# Designing a minibinder for a bacterial transcriptional accessory protein

Target sequence: MEDDKRPKGQINIDLKEDIAQGIYSNLAIITHSSAEFVLDFVRVMPGVPKAEVKSRIILTPEHAKRFMNALKDNISKFESMHGQIKKTDDGGPMMPMNFGGPTAQA

Starting binder: DEEDEEVIEAGDVSIVTGKNPAAFVEKSIEMLRRKGGASEEQLESLEELLREIVAETPAENYTLVVLNLPQ

Backbone model:
Amino acid sequence: MEDDKRPKGQINIDLKEDIAQGIYSNLAIITHSSAEFVLDFVRVMPGVPKAEVKSRIILTPEHAKRFMNALKDNISKFESMHGQIKKTDDGGPMMPMNFGGPTAQA
Amino acid sequence: DEEDEEVIEAGDVSIVTGKNPAAFVEKSIEMLRRKGGASEEQLESLEELLREIVAETPAENYTLVVLNLPQ
């Protein structure tokens, strides 16, 4: 009896369980040459002295540019549904309950 | 007429970018130390990691982006 943990009907991509959990990353290193962009996602955790590259993604310059534009578009859709993503600096009070007013920060 | 390393800080978002691998590592660690949130032990580990990355990944430009650091 095979044990297929994937939804049926997914015919072109298999998502392994250890990949499906994803990777927390709070620091990134981006390098490029004429041939490629390399994105290294690093995790720095409280109480853990060692920082490690958790994921490395290699893209051609064309693919990196396409990815950037797609991410930008996705963020725009997110903001249309949920409001503007706020910076985490002092930004002033940003209360979810202040529904109707314009943000004082403009 | 190349730009040297640039550090951009806006709130919790911090970026170091530049073309010189040794300067990139130095400026990245300086920025991370000034920003806070990483222990000296973590900074030593990050410096070693950055040196390994720039040594094994020949590149025309290097950029480090801080998304969030522990407090």

All structures and binding effects here come from computation, not measurement.

## Q42D

The binder's Gln42, in its second helix, hydrogen-bonds to the backbone of the target's Met45 and Val48 and rests against Pro49. With Q42D, the modelled complex is likely looser than with the reference, initially the starting binder.

Aspartate only grazes Met45 and Val48, and binder Leu46 and Glu56 lose their contacts too. The shorter side chain, which cannot donate hydrogen bonds, is probably a poor match for this target loop. Gln42 stays.

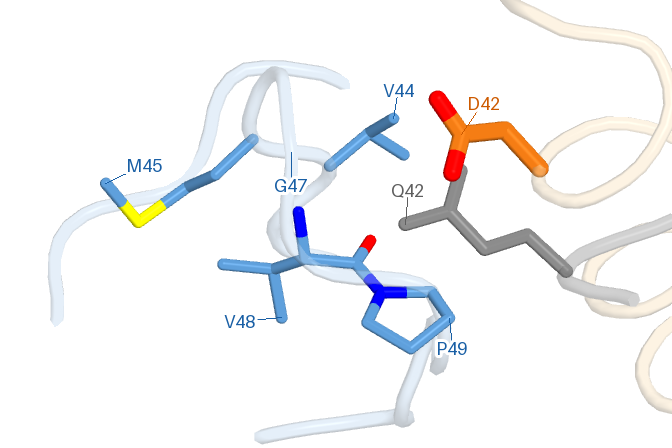
Q42D beside target Met45, Val48 and Pro49, with the old side chain gray, the new one orange and target residues blue. The close-ups each come from a single predicted structure, whose polar contacts are dashed; the text counts only contacts that most of the models share.

## N68G

Asn68, in the binder's tail, hydrogen-bonds to target Tyr24 and uses its backbone to bond with Asn26. The N68G mutant is predicted to associate with the target more readily than the reference.

The Tyr24 bond disappears while the bonding to Asn26 survives, so no added contact explains the gain. Glycine may let the backbone settle more comfortably against Asn26. This mutant becomes the reference.

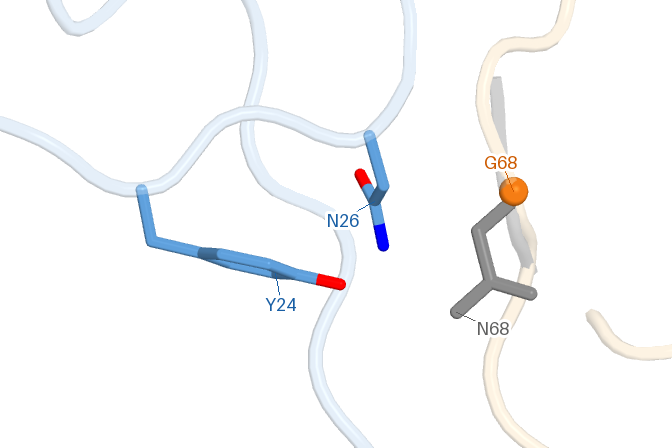
N68G with target Tyr24 and Asn26.

## G68P

The newly installed Gly68 holds target Asn26 through backbone hydrogen bonds. Relative to the reference, G68P is predicted to bind worse.

Proline hardly reaches Asn26, and binder Leu32 loses target Leu27, though binder Val66 now meets it. Proline has no backbone NH to donate and restricts the shape of the chain, either of which could undo the pairing. Gly68 stays.

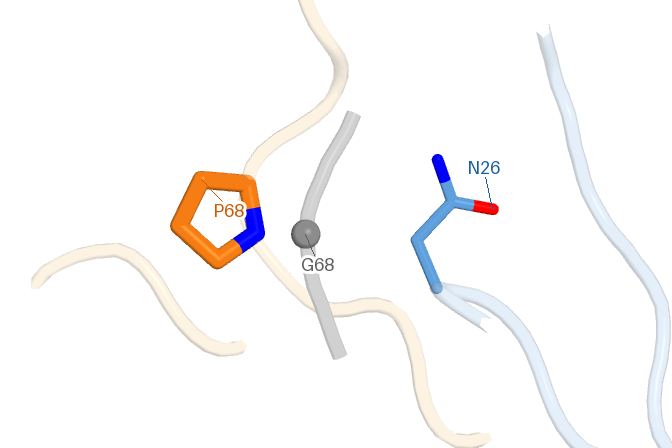
G68P with target Asn26.

## E60K

Glu60 begins the binder's third strand, pairing backbones with target His32, touching Ser33 and hydrogen-bonding to the backbone of Ser34. E60K is expected to weaken the complex.

Lysine keeps the His32 and Ser33 contacts but loses the Ser34 bond. A carboxylate can accept a hydrogen bond from a backbone NH and lysine's amine cannot, which may account for the difference. Glu60 is retained.

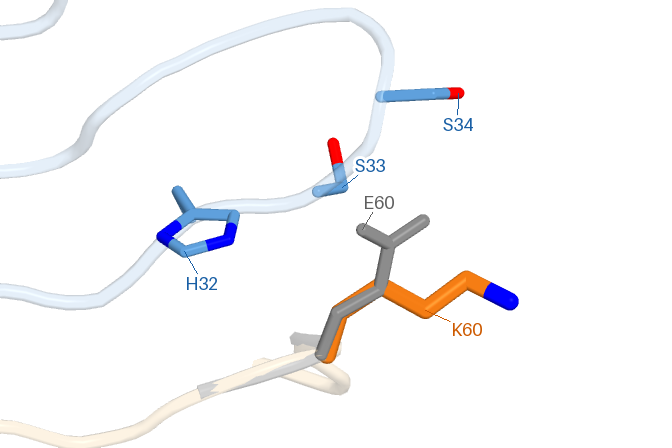
E60K with target His32, Ser33 and Ser34.

## S45T and V65A

Binder Ser45 lies against target Lys50 and hydrogen-bonds to the backbone of Ala51, while binder Val65 touches Ala28 and pairs with its backbone. With S45T and V65A together, the modelled complex is likely about as tight as the reference.

Threonine keeps Lys50, but shifts its hydrogen bond to the backbone of Pro49 and leans on that residue. Alanine preserves the strand pairing without the side-chain contact. Both replacements may be tolerated, or their effects may cancel. Neither is kept.

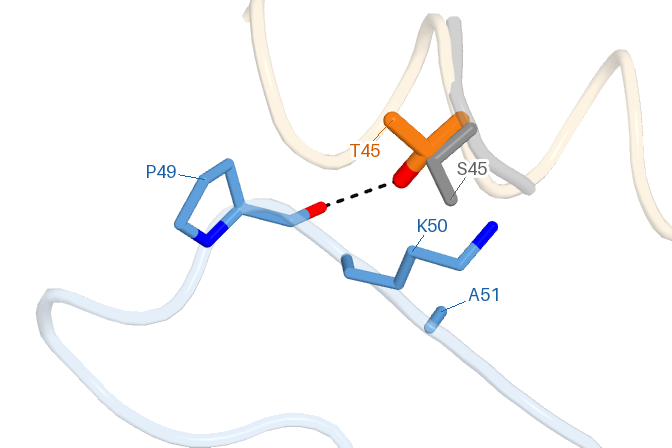
S45T with target Pro49, Lys50 and Ala51.

## L50Y

Leu50, in the binder's second helix, sits against target Ile29. The L50Y mutant is predicted to associate far less readily than the reference.

Tyrosine still touches Ile29, and binder Phe24 joins it, but binder Ile53 loses its contact there. A large ring with a polar tip probably disrupts the hydrophobic fit around Ile29. Leu50 stays.

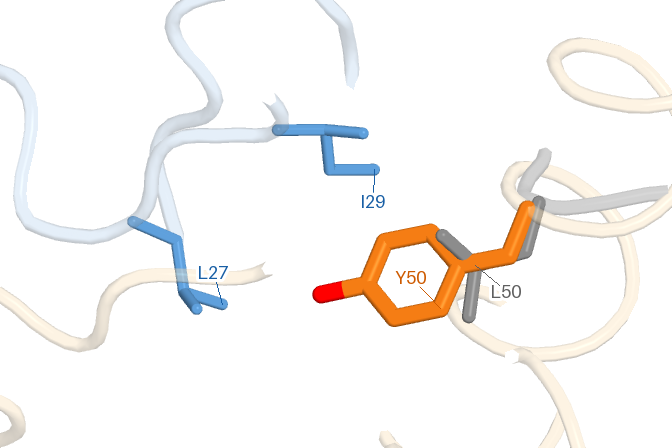
L50Y with target Leu27 and Ile29.

## L67M

Just past the third strand, binder Leu67 pairs backbones with target Asn26 and nestles against Asn26 and Leu27. Relative to the reference, L67M is predicted to bind about the same.

Methionine keeps these contacts and also reaches Ser25, while binder Leu32 loses Leu27. A flexible hydrophobic side chain of similar size seems an adequate stand-in for leucine. The reference is unchanged.

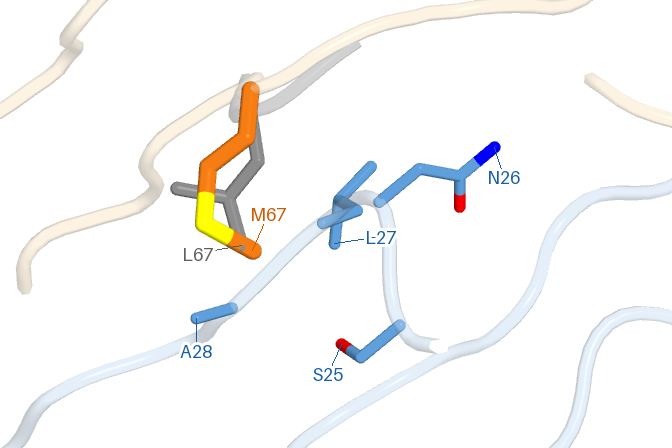
L67M with target Ser25, Asn26, Leu27 and Ala28.

## L46Y

From the second helix, binder Leu46 contacts target Val44 and Ala51. L46Y is expected to weaken the complex.

Tyrosine touches the same residues, but its surroundings shift: binder Ser45 bonds to the backbone of Pro49, binder Leu49 reaches Ala51, and binder Leu32 loses Leu27. These shifts also appear in mutants with no predicted penalty, so they explain little. The ring may simply be too bulky for this small nonpolar patch, and Leu46 stays.

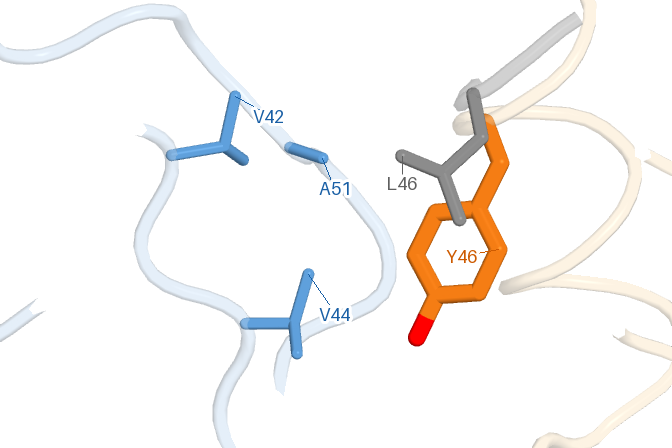
L46Y with target Val42, Val44 and Ala51.

## L49I

Binder Leu49 lies across target Val42, Glu52 and Val53. The modelled complex bearing L49I is likely no tighter or looser than the reference.

Isoleucine keeps Val53 and trades the others for Ala51. Nearby, binder Gln42 picks up Val44 and binder Ile53 picks up Asp40. This surface appears to accept either arrangement of a medium-sized hydrophobic side chain. The replacement is not carried forward.

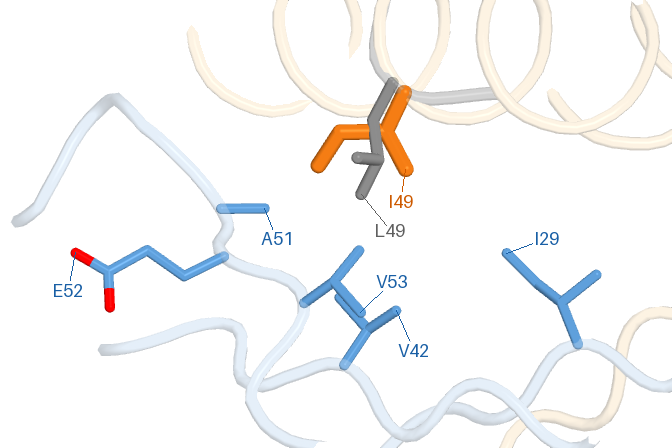
L49I with target Val42, Ala51, Glu52 and Val53.

## L64M and G68K

Leu64, in the binder's third strand, contacts target Leu27 and Ile29, and binder Gly68 bonds to Asn26. The mutant with L64M and G68K is predicted to associate less readily than the reference.

Both positions keep their contacts, although binder Leu32 loses Leu27 and binder Leu49 gains Ala51. Losing glycine's backbone freedom could matter, as could methionine's different shape, but this pair cannot separate the causes. Both replacements are dropped.

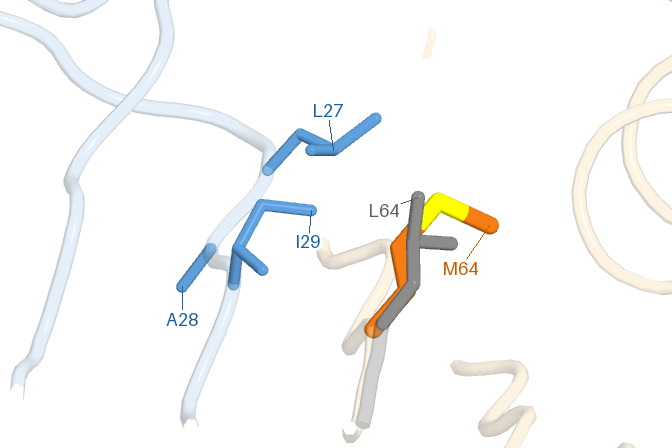
L64M with target Leu27, Ala28 and Ile29.

## T63I and L67N

Binder Thr63 touches target Ile30 and pairs with its backbone, while binder Leu67 pairs with Asn26 and covers Leu27. Relative to the reference, the mutant with T63I and L67N is predicted to bind far worse.

The prediction gives no reliable placement for this binder, so its contacts cannot be read. Putting polar asparagine against Leu27 is a plausible cause, but T63I may contribute as well. Neither is kept.

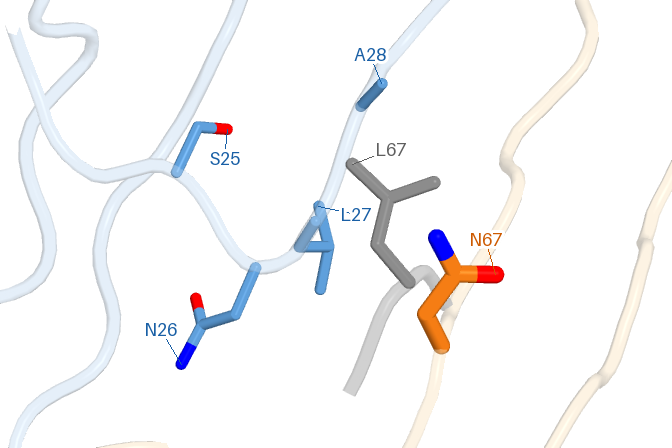
L67N laid onto the reference's pose, with target Ser25, Asn26, Leu27 and Ala28.

## E5V

Glu5, in the binder's first strand, has no consistent contact with the target. E5V is expected to strengthen the complex.

Valine makes no lasting contact either, so the interface offers no explanation. Valine favors strands, and it removes a charge from a very acidic stretch, so it may steady the binder's own fold. E5V joins N68G in the reference.

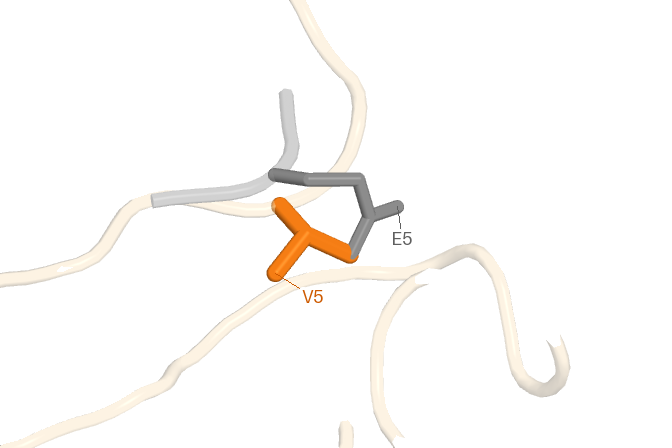
E5V, with no target residue close enough to be drawn.

## V13E and K35R

Neither Val13, in a binder loop, nor Lys35, in the binder's first helix, regularly touches the target. With V13E and K35R, the modelled complex is likely tighter than the reference.

Glu13 stays out of the interface, and Arg35 only brushes target Gly91, which hardly explains the gain. The effect may be indirect, and it cannot be assigned to either replacement alone. Both enter the reference.

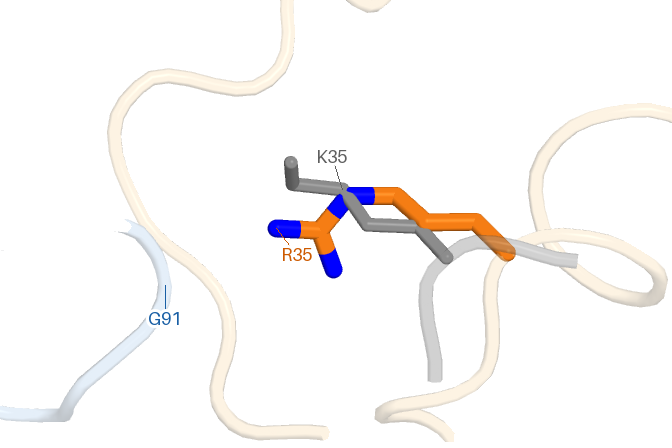
K35R with target Gly91.

## L67V

Binder Leu67 still pairs with target Asn26 and sits against Asn26 and Leu27. The L67V mutant is predicted to associate far less readily than the reference.

Valine keeps the same partners, so the contacts alone do not account for the drop. It is shorter than leucine and methionine and branches right beside the backbone, so it may fill the space poorly or strain the loop. Being hydrophobic is apparently not enough here. Leu67 stays.

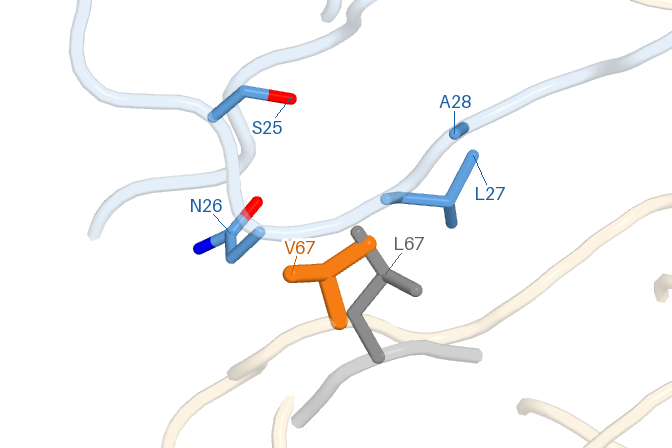
L67V with target Ser25, Asn26, Leu27 and Ala28.

## V66A and Q71R

Val66, at the end of the binder's third strand, only skims target Asn26, and the binder's terminal Gln71 only skims Gly91. Relative to the reference, the mutant with V66A and Q71R is predicted to bind worse.

Alanine keeps the faint Asn26 contact, and arginine finds no regular partner. Such small changes leave the result unexplained, though alanine may support the strand less well than valine. Both replacements are dropped.

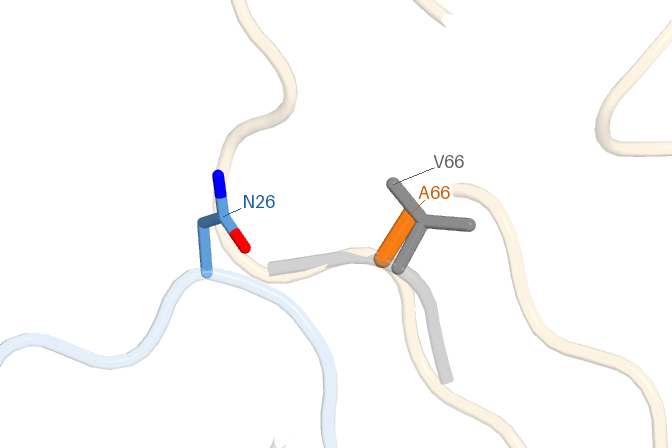
V66A with target Asn26.

## E9D and A10D

Glu9 and Ala10 sit in a binder loop with no sustained contact with the target. Together, E9D and A10D are expected to leave the complex essentially unchanged.

Neither aspartate engages the target, which probably explains why the extra negative charge matters so little. The reference stays as it is.

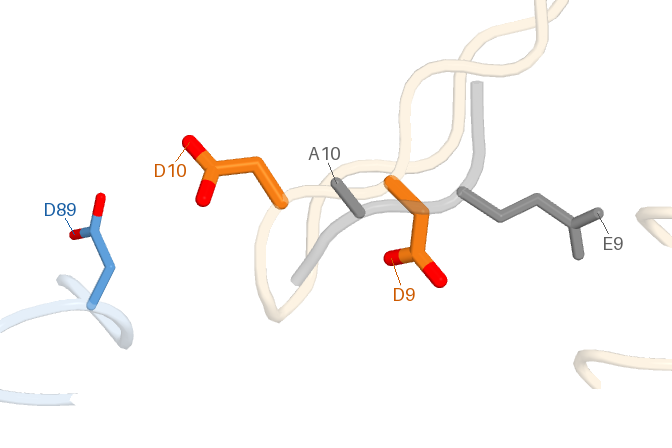
E9D and A10D with target Asp89.

## The final design

The best design carries E5V, V13E, K35R and N68G. It is predicted to bind far better than the starting binder, and its interface is modelled with confidence.

Final sequence: DEEDVEVIEAGDESIVTGKNPAAFVEKSIEMLRRRGGASEEQLESLEELLREIVAETPAENYTLVVLGLPQ

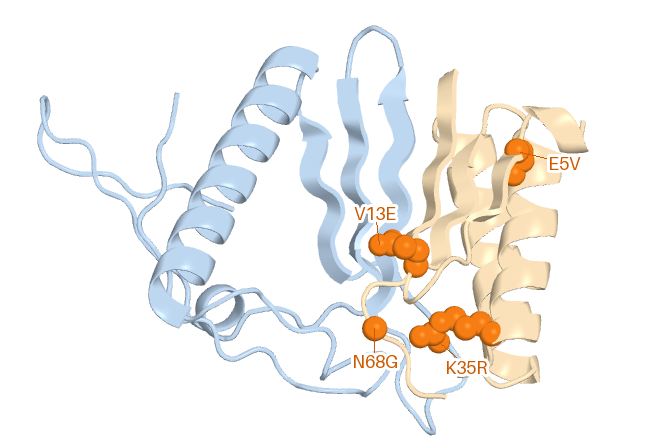
The whole final complex, with the target pale blue, the binder pale orange and the side chains that differ from the start as orange spheres.

## What this target wants from a binder

The predictions favor a binder that pairs its backbone with the target strand from Asn26 to His32, here through binder residues 60, 61, 63, 65, 67 and 68. At one end, Glu60 is preferred over lysine and bonds to target Ser34. At the other, position 67 suits leucine or methionine, while valine carries a large predicted penalty. Position 68 does best as glycine and should avoid proline.

Alongside that strand, the predictions favor medium-sized aliphatic side chains over the target's hydrophobic surface. Binder Leu32 and Leu64 meet Leu27, Leu50 and Ile53 meet Ile29, and Leu46 meets Val44 and Ala51. Position 49 accepts leucine or isoleucine, but tyrosine is disfavored at 46 and especially at 50. At the polar edge, binder Gln42 reaches the backbone of the target's Met45 and Val48, where aspartate falls short. Binder Glu56 forms a salt bridge with target Arg56, although no mutant tests it directly.

None of the predicted gains comes with a substantial new contact at the replaced positions. For this binder, the predictions favor preserving the strand pairing and the hydrophobic fit while adjusting the tail and the positions outside the main interface.